# Changing a nanobody against 5-hydroxyisourate hydrolase

The target is a bacterial 5-hydroxyisourate hydrolase, an enzyme of uric acid breakdown. The site is a patch of strands and neighbouring loops that includes the end of the chain.

Target sequence: MRNPILILLILFSTFIQAQEKYQLSSHILDISQGKPAPNVKIALSKQDKNQNWVLIDEKYTDNNGRIKDFLKEESNKNNNGVYKLTFYITPYFEKLKQKTFYPFIEVVFEIKDNQHYHIPITLSPYGYSTYRGN

Starting nanobody: QVQLVESGGGLVQAGGSLRLSCAASGSSVSNAEMGWYRQAPGKQRELVATIFLNGGTIYADSVKGRFTISRDNAKNTVYLQMNSLKPEDTAVYYCRHLDLLSEDPKFYWGQGTQVTVSS

Backbone model:
């Protein structure tokens, strides 16, 4: 007879892993071109108790100009704190043969709850905007 | 589903003025970043002006001091007032809608309106 305890343990070990969730996303929309801005590096830093910036992640925007997976959510922790996104937009404009006076763009914000935060920019070589999106 | 209809283009002598209109349907102009672009024959489309959600504006250097973007929320319409027109302003002008509050922001374009500035 087959071992039913082993079969039950195998079935138990295939328990559905919870879908990973992320609390922070960003998006770059190039309004000079009227298109999303792909392959732009965005760095995420968190302020420590001495008010120094500690780098915690760096990612590149996808073909739709997005990063969806900053700040992994964990059930027994929160991500509360002061954060900075640094948008390294100069190499992007250099590939387009456009000049910009922005060496990079920094956006500082605070997370105070467990809600999702979406921090995009609309971008041109000579002006940008940012806001809390969805 | 957002639709944009530009109007107000035409033939004008250098030094003249035109006001372009962009009537929007399927979304509000008050909740969108709106812009005007132009494309001359054989050229790439270029940004002319943007009005941000907070009412702030930016302009291309070539039009600063001559063009003004504005919006009328009651009419769901965006305008481009073009003064002191020059032959190099000759182009098809396009309105652009960008709803930044959407989870999937997209650039929506009108069909364009021709502006021709004679010398």
């Amino acid at each position: 007879m087959r071992n039913p305890i082993l079969i039950l343990l195998i079935l138990f070990s295939t328990f559905i892993q919870a879908q990973e969730k992320y609390q922070l996303s960003s998006h770059i929309l190039d309004i000079s071109q009227g298109k999303p801005a792909p392959n732009v590096k965005i760095a995420l830093s968190k302020q420590d108790k001495n008010q120094n910036w500690v780098l915690i992640d760096e990612k590149y925007t996808d073909n739709n100009g997005r990063i969806k997976d900053f700040l992994k959510e964990e059930s027994n922790k929160n991500n509360n704190g002061v954060y900075k996104l640094t948008f390294y937009i100069t190499p992007y404009f250099e590939k387009l043969k456009q000049k910009t006076f922005y060496p990079f763009i920094e956006v500082v914000f605070e997370i105070k709850d467990n809600q999702h935060y979406h921090i995009p920019i609309t971008l041109s070589p000579y002006g940008y905007s940012t806001y809390r999106g969805n | 589903q957002v639709q944009l209809v530009e109007s107000g283009g035409g033939l004008v002598q250098a030094g003249g003025s035109l006001r372009l209109s962009c009537a929007a349907s399927g979304s509000s102009v008050s909740n969108a970043e709106m812009g005007w672009y132009r494309q001359a024959p054989g050229k790439q489309r270029e940004l002319v002006a943007t009005i941000f959600l907070n009412g702030g504006t930016i302009y291309a250097d070539s039009v600063k001091g001559r063009f003004t973007i504005s919006r009328d929320n009651a009419k769901n319409t965006v305008y481009l007032q073009m003064n002191s027109l020059k032959p190099e302003d000759t182009a098809v002008y396009y309105c652009r809608h960008l709803d930044l509050l959407s989870e999937d922001p997209k650039f929506y374009w009108g069909q364009g309106t021709q502006v021709t500035v004679s010398s």

Numbering runs sequentially along each chain and follows no antibody scheme. All structures and binding changes here are predicted, not measured. Each variant is made from the parent sequence, the best design up to that point, and compared with it.

## 1. R96H

Q: If the R96H variant were made, would it lose grip on the target?

A: Yes, its predicted grip loosens. Arg96 in CDR3 only grazes the target's Ile31, and the shorter histidine makes no lasting contact. So small a loss hardly explains the result.

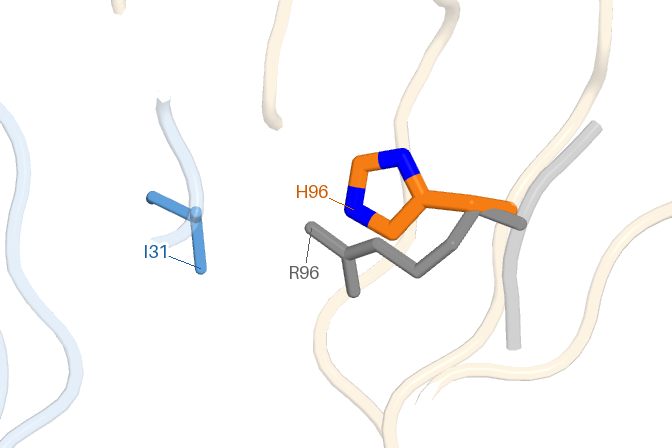
R96H beside the target's Ile31, with the old side chain gray, the new one orange and the target's residues blue. Dashes in these pictures mark polar contacts in a single prediction; only those that persist from model to model count as bonds in the text.

## 2. T50F

Q: Is the effect of T50F on affinity positive, negative, or null?

A: Negative, in the model. Threonine and phenylalanine at this CDR2 position both rest against the target's Ile31. The binder's Phe52 gains contact with the target's Gly127, so the bulky ring may be displacing its neighbours.

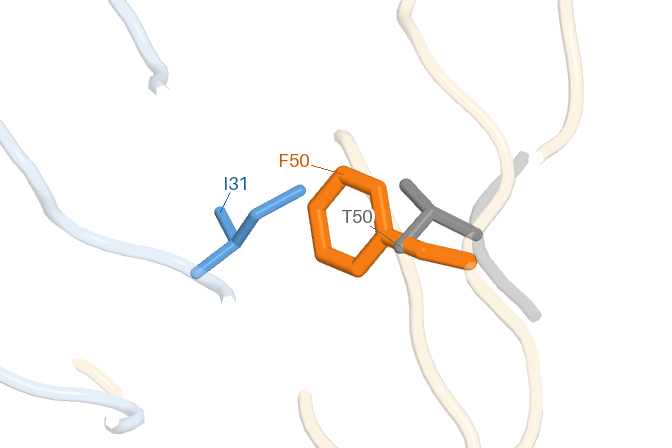
T50F with the target's Ile31.

## 3. P105N

Q: What happens to binding in the P105N variant?

A: It is predicted to go up, and this variant becomes the parent sequence. Pro105 in CDR3 lies against the target's His27 and Leu29. Asparagine keeps that packing and adds hydrogen bonds to His27 and His118, which proline's side chain cannot offer.

The binder's Glu103 also picks up the target's His116 and His118, and its Tyr37 meets Gly34. These gains apparently outweigh a lost salt bridge between the binder's Asp104 and the target's Arg66.

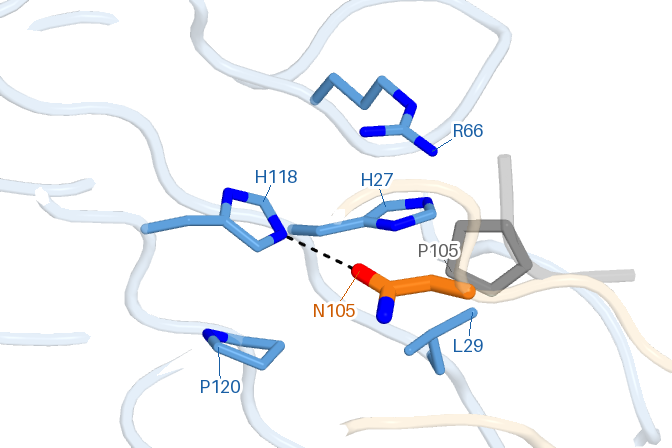
P105N among the target's His27, Leu29, Arg66, His118 and Pro120.

## 4. F107Y

Q: Compared with the parent sequence, does F107Y improve binding?

A: No, predicted binding declines sharply. Phe107 in CDR3 nestles against the target's Leu29, Gly34, Lys35 and Pro36. With tyrosine, the binder cannot be placed reliably, perhaps because the added hydroxyl finds neither room nor a partner.

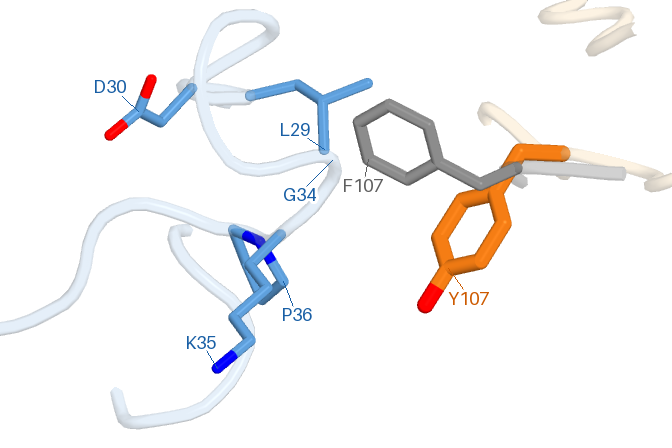
F107Y with the target's Leu29, Asp30, Gly34, Lys35 and Pro36.

## 5. E103D

Q: Would the E103D variant lose its grip?

A: No, its modelled grip stays about the same, and the parent sequence stands. Shortening this CDR3 side chain drops hydrogen bonds to the target's Ser25 and His116, suggesting that they add little. The backbone bond to Arg66 and the packing on His118 survive.

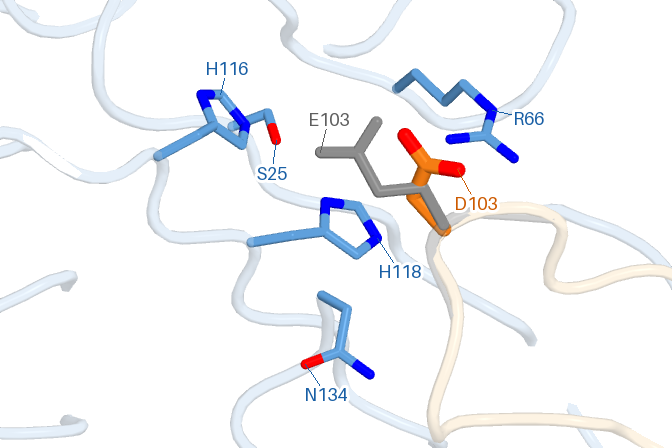
E103D with the target's Ser25, Arg66, His116, His118 and Asn134.

## 6. L98H

Q: Is the effect of L98H on affinity positive, negative, or null?

A: Strongly negative, by prediction. Leu98 in CDR3 makes a hydrophobic contact with the target's Leu29. Histidine leaves no trustworthy binding arrangement, probably because a polar ring suits this greasy spot poorly.

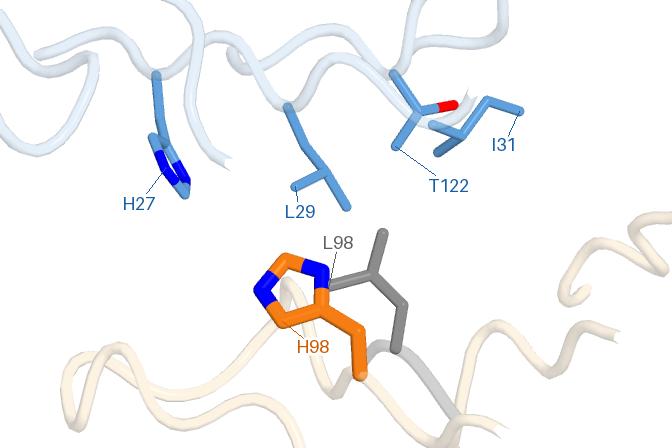
L98H with the target's His27, Leu29, Ile31 and Thr122.

## 7. N105D

Q: What happens to binding in the N105D variant?

A: It is expected to go down. Aspartate keeps this CDR3 position's contacts with the target's His27, Leu29 and His118, adding a backbone bond to His27 and a salt bridge to Arg66. However, the binder's Asp104 loses its backbone bond to Arg66. Partly burying a charge beside other acidic residues may cost more than the bridge returns.

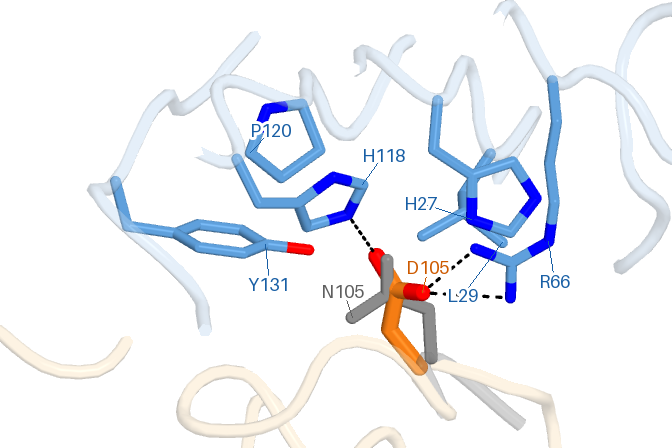
N105D with the target's His27, Leu29, Arg66, His118, Pro120 and Tyr131.

## 8. D104E

Q: Does D104E bind better than the parent sequence?

A: No, computed binding is on a par, so the change is not kept. Either acid at this CDR3 position bonds to the target's Arg66 through its backbone, which may be why side-chain length matters little.

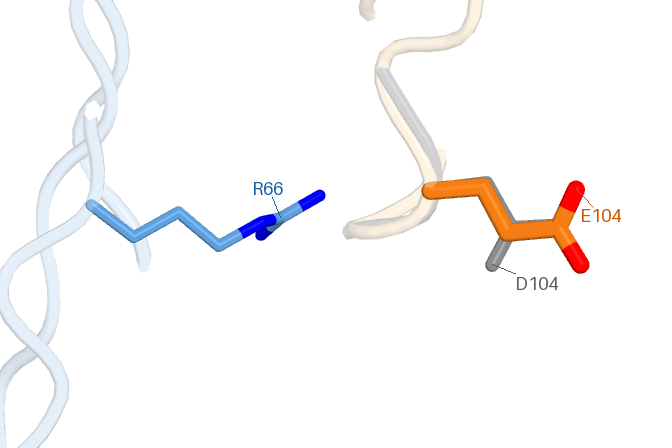
D104E beside the target's Arg66.

## 9. L53W

Q: If the L53W variant were made, would it lose grip?

A: Yes, the model has its grip loosening. Leu53 in CDR2 leans on the target's Tyr131, as does tryptophan. The larger ring finds no new partner and may be awkward to accommodate.

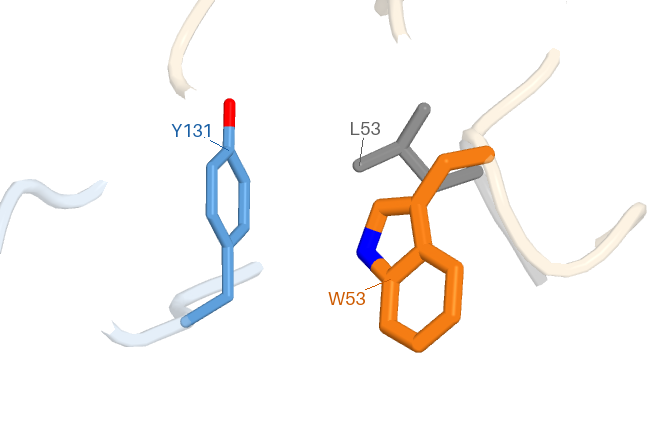
L53W against the target's Tyr131.

## 10. N105L

Q: Is the effect of N105L on affinity positive, negative, or null?

A: The predicted effect is strongly negative. Leucine at this CDR3 position still touches the target's His27 and Leu29 and reaches Pro120, but cannot hydrogen-bond to His27 or His118. The binder's Glu103 also lets go of the target's His116 and His118. Extra hydrophobic contact seems a poor substitute for this polar network.

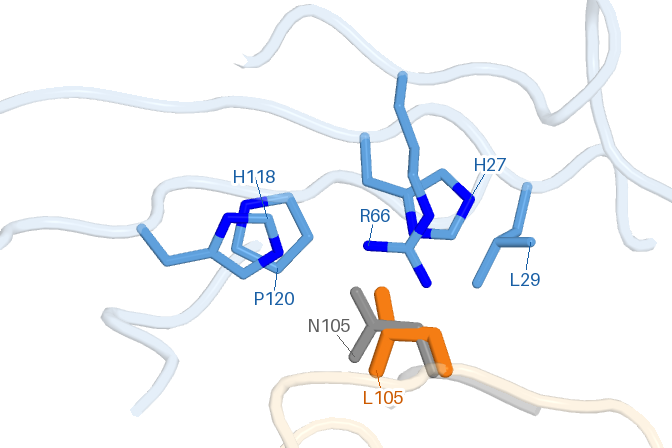
N105L with the target's His27, Leu29, Arg66, His118 and Pro120.

## 11. L101D

Q: What happens to binding in the L101D variant?

A: It falls in the prediction. Leu101 in CDR3 bonds through its backbone to the target's Asn134. Aspartate bonds through its side chain instead, while the binder's Leu47 gains contact with the target's Ile31. The backbone bond may hold the loop better, though the contacts leave the cause uncertain.

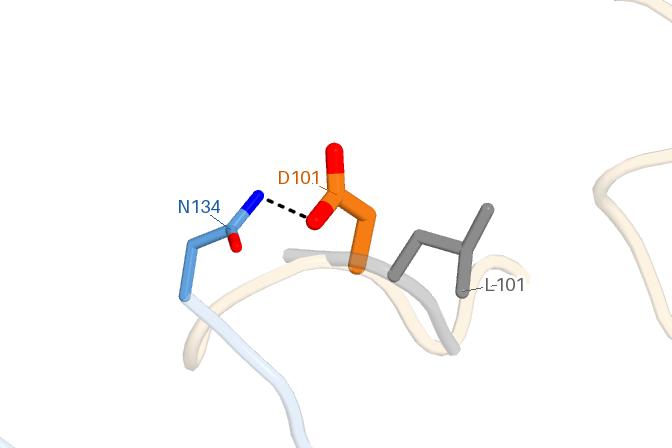
L101D beside the target's Asn134.

## 12. R96Y

Q: Compared with the parent sequence, does R96Y improve binding?

A: No, modelled binding declines. Like arginine, tyrosine at this CDR3 position merely brushes the target's Ile31. In the binder's framework, Tyr37 trades packing on the target's Gly34 for a hydrogen bond to its backbone, and Leu47 meets Ile31. Since histidine also fares worse, Arg96 may help indirectly, perhaps by supporting the loop.

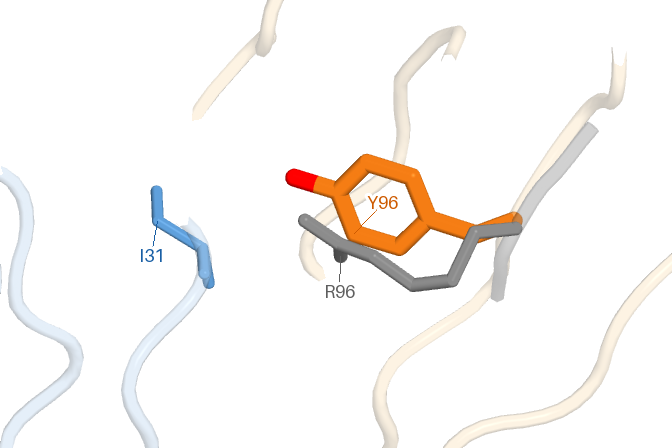
R96Y beside the target's Ile31.

## 13. L53I

Q: Would the L53I variant lose its grip?

A: No, its predicted grip is about the same, and leucine stays. Both residues touch the target's Tyr131 from CDR2. Taken with the tryptophan variant, this suggests that moderate size matters more than branching.

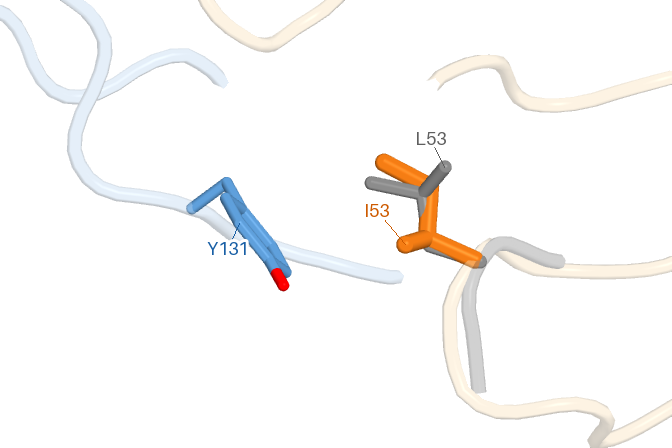
L53I against the target's Tyr131.

## 14. L100N

Q: Is the effect of L100N on affinity positive, negative, or null?

A: Strongly negative, as computed. Leu100 in CDR3 sits against the target's Pro120, Thr122 and Tyr131, whereas asparagine yields no dependable model of the complex. An amide of similar size probably cannot replace the nonpolar packing.

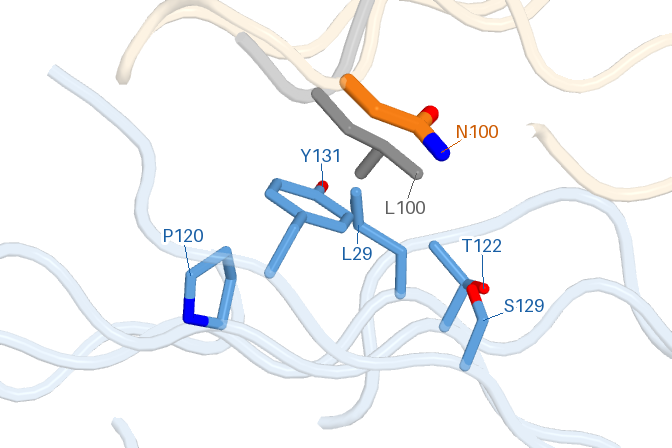
L100N with the target's Leu29, Pro120, Thr122, Ser129 and Tyr131.

## 15. L100V

Q: What happens to binding in the L100V variant?

A: It is predicted to go up, and the change is kept. Valine at this CDR3 position stays on the target's Tyr131 but gives up Pro120 and Thr122. The binder's Glu33 in CDR1 moves a hydrogen bond from the target's Ser129 to Tyr131 and also packs against that ring. A smaller side chain that is still nonpolar may make room for this shift.

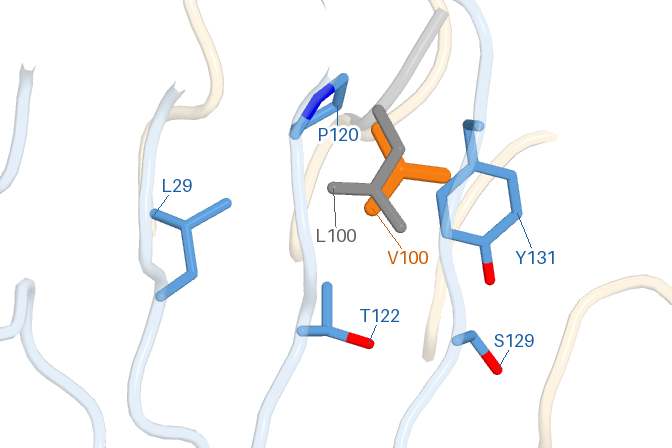
L100V with the target's Leu29, Pro120, Thr122, Ser129 and Tyr131.

## The resulting design

The best design carries P105N and L100V. It is predicted to bind far better than the starting nanobody, with moderate confidence in the modelled interface.

Final sequence: QVQLVESGGGLVQAGGSLRLSCAASGSSVSNAEMGWYRQAPGKQRELVATIFLNGGTIYADSVKGRFTISRDNAKNTVYLQMNSLKPEDTAVYYCRHLDVLSEDNKFYWGQGTQVTVSS

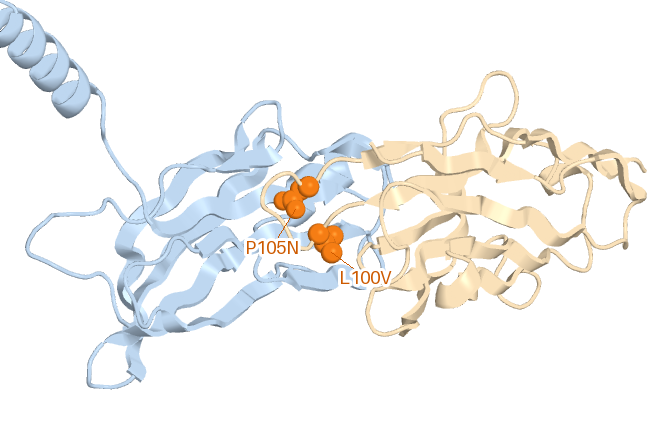
The whole final complex, with the target pale blue, the binder pale orange and the side chains that differ from the start as orange spheres.

## What this target wants

The predictions favor nonpolar binder side chains at the centre: Leu98 and Phe107 around the target's Leu29, and a compact Val100 on its Tyr131. At binder position 105, they favor a neutral amide that hydrogen-bonds to the target's His27 and His118, over proline, aspartate or leucine.

Around this core, the models favor keeping the binder's Arg96 and Leu101, a small Thr50 against the target's Ile31, and leucine or isoleucine at 53. Either acid serves at 103 and 104. The binder's Glu33, Tyr37, Leu47, Phe52 and Trp109 also contact the target but are not varied.

The changes to avoid, by prediction, are polar groups at binder positions 98, 100 and 107, large rings at 50 and 53, and added negative charge at 101 or 105.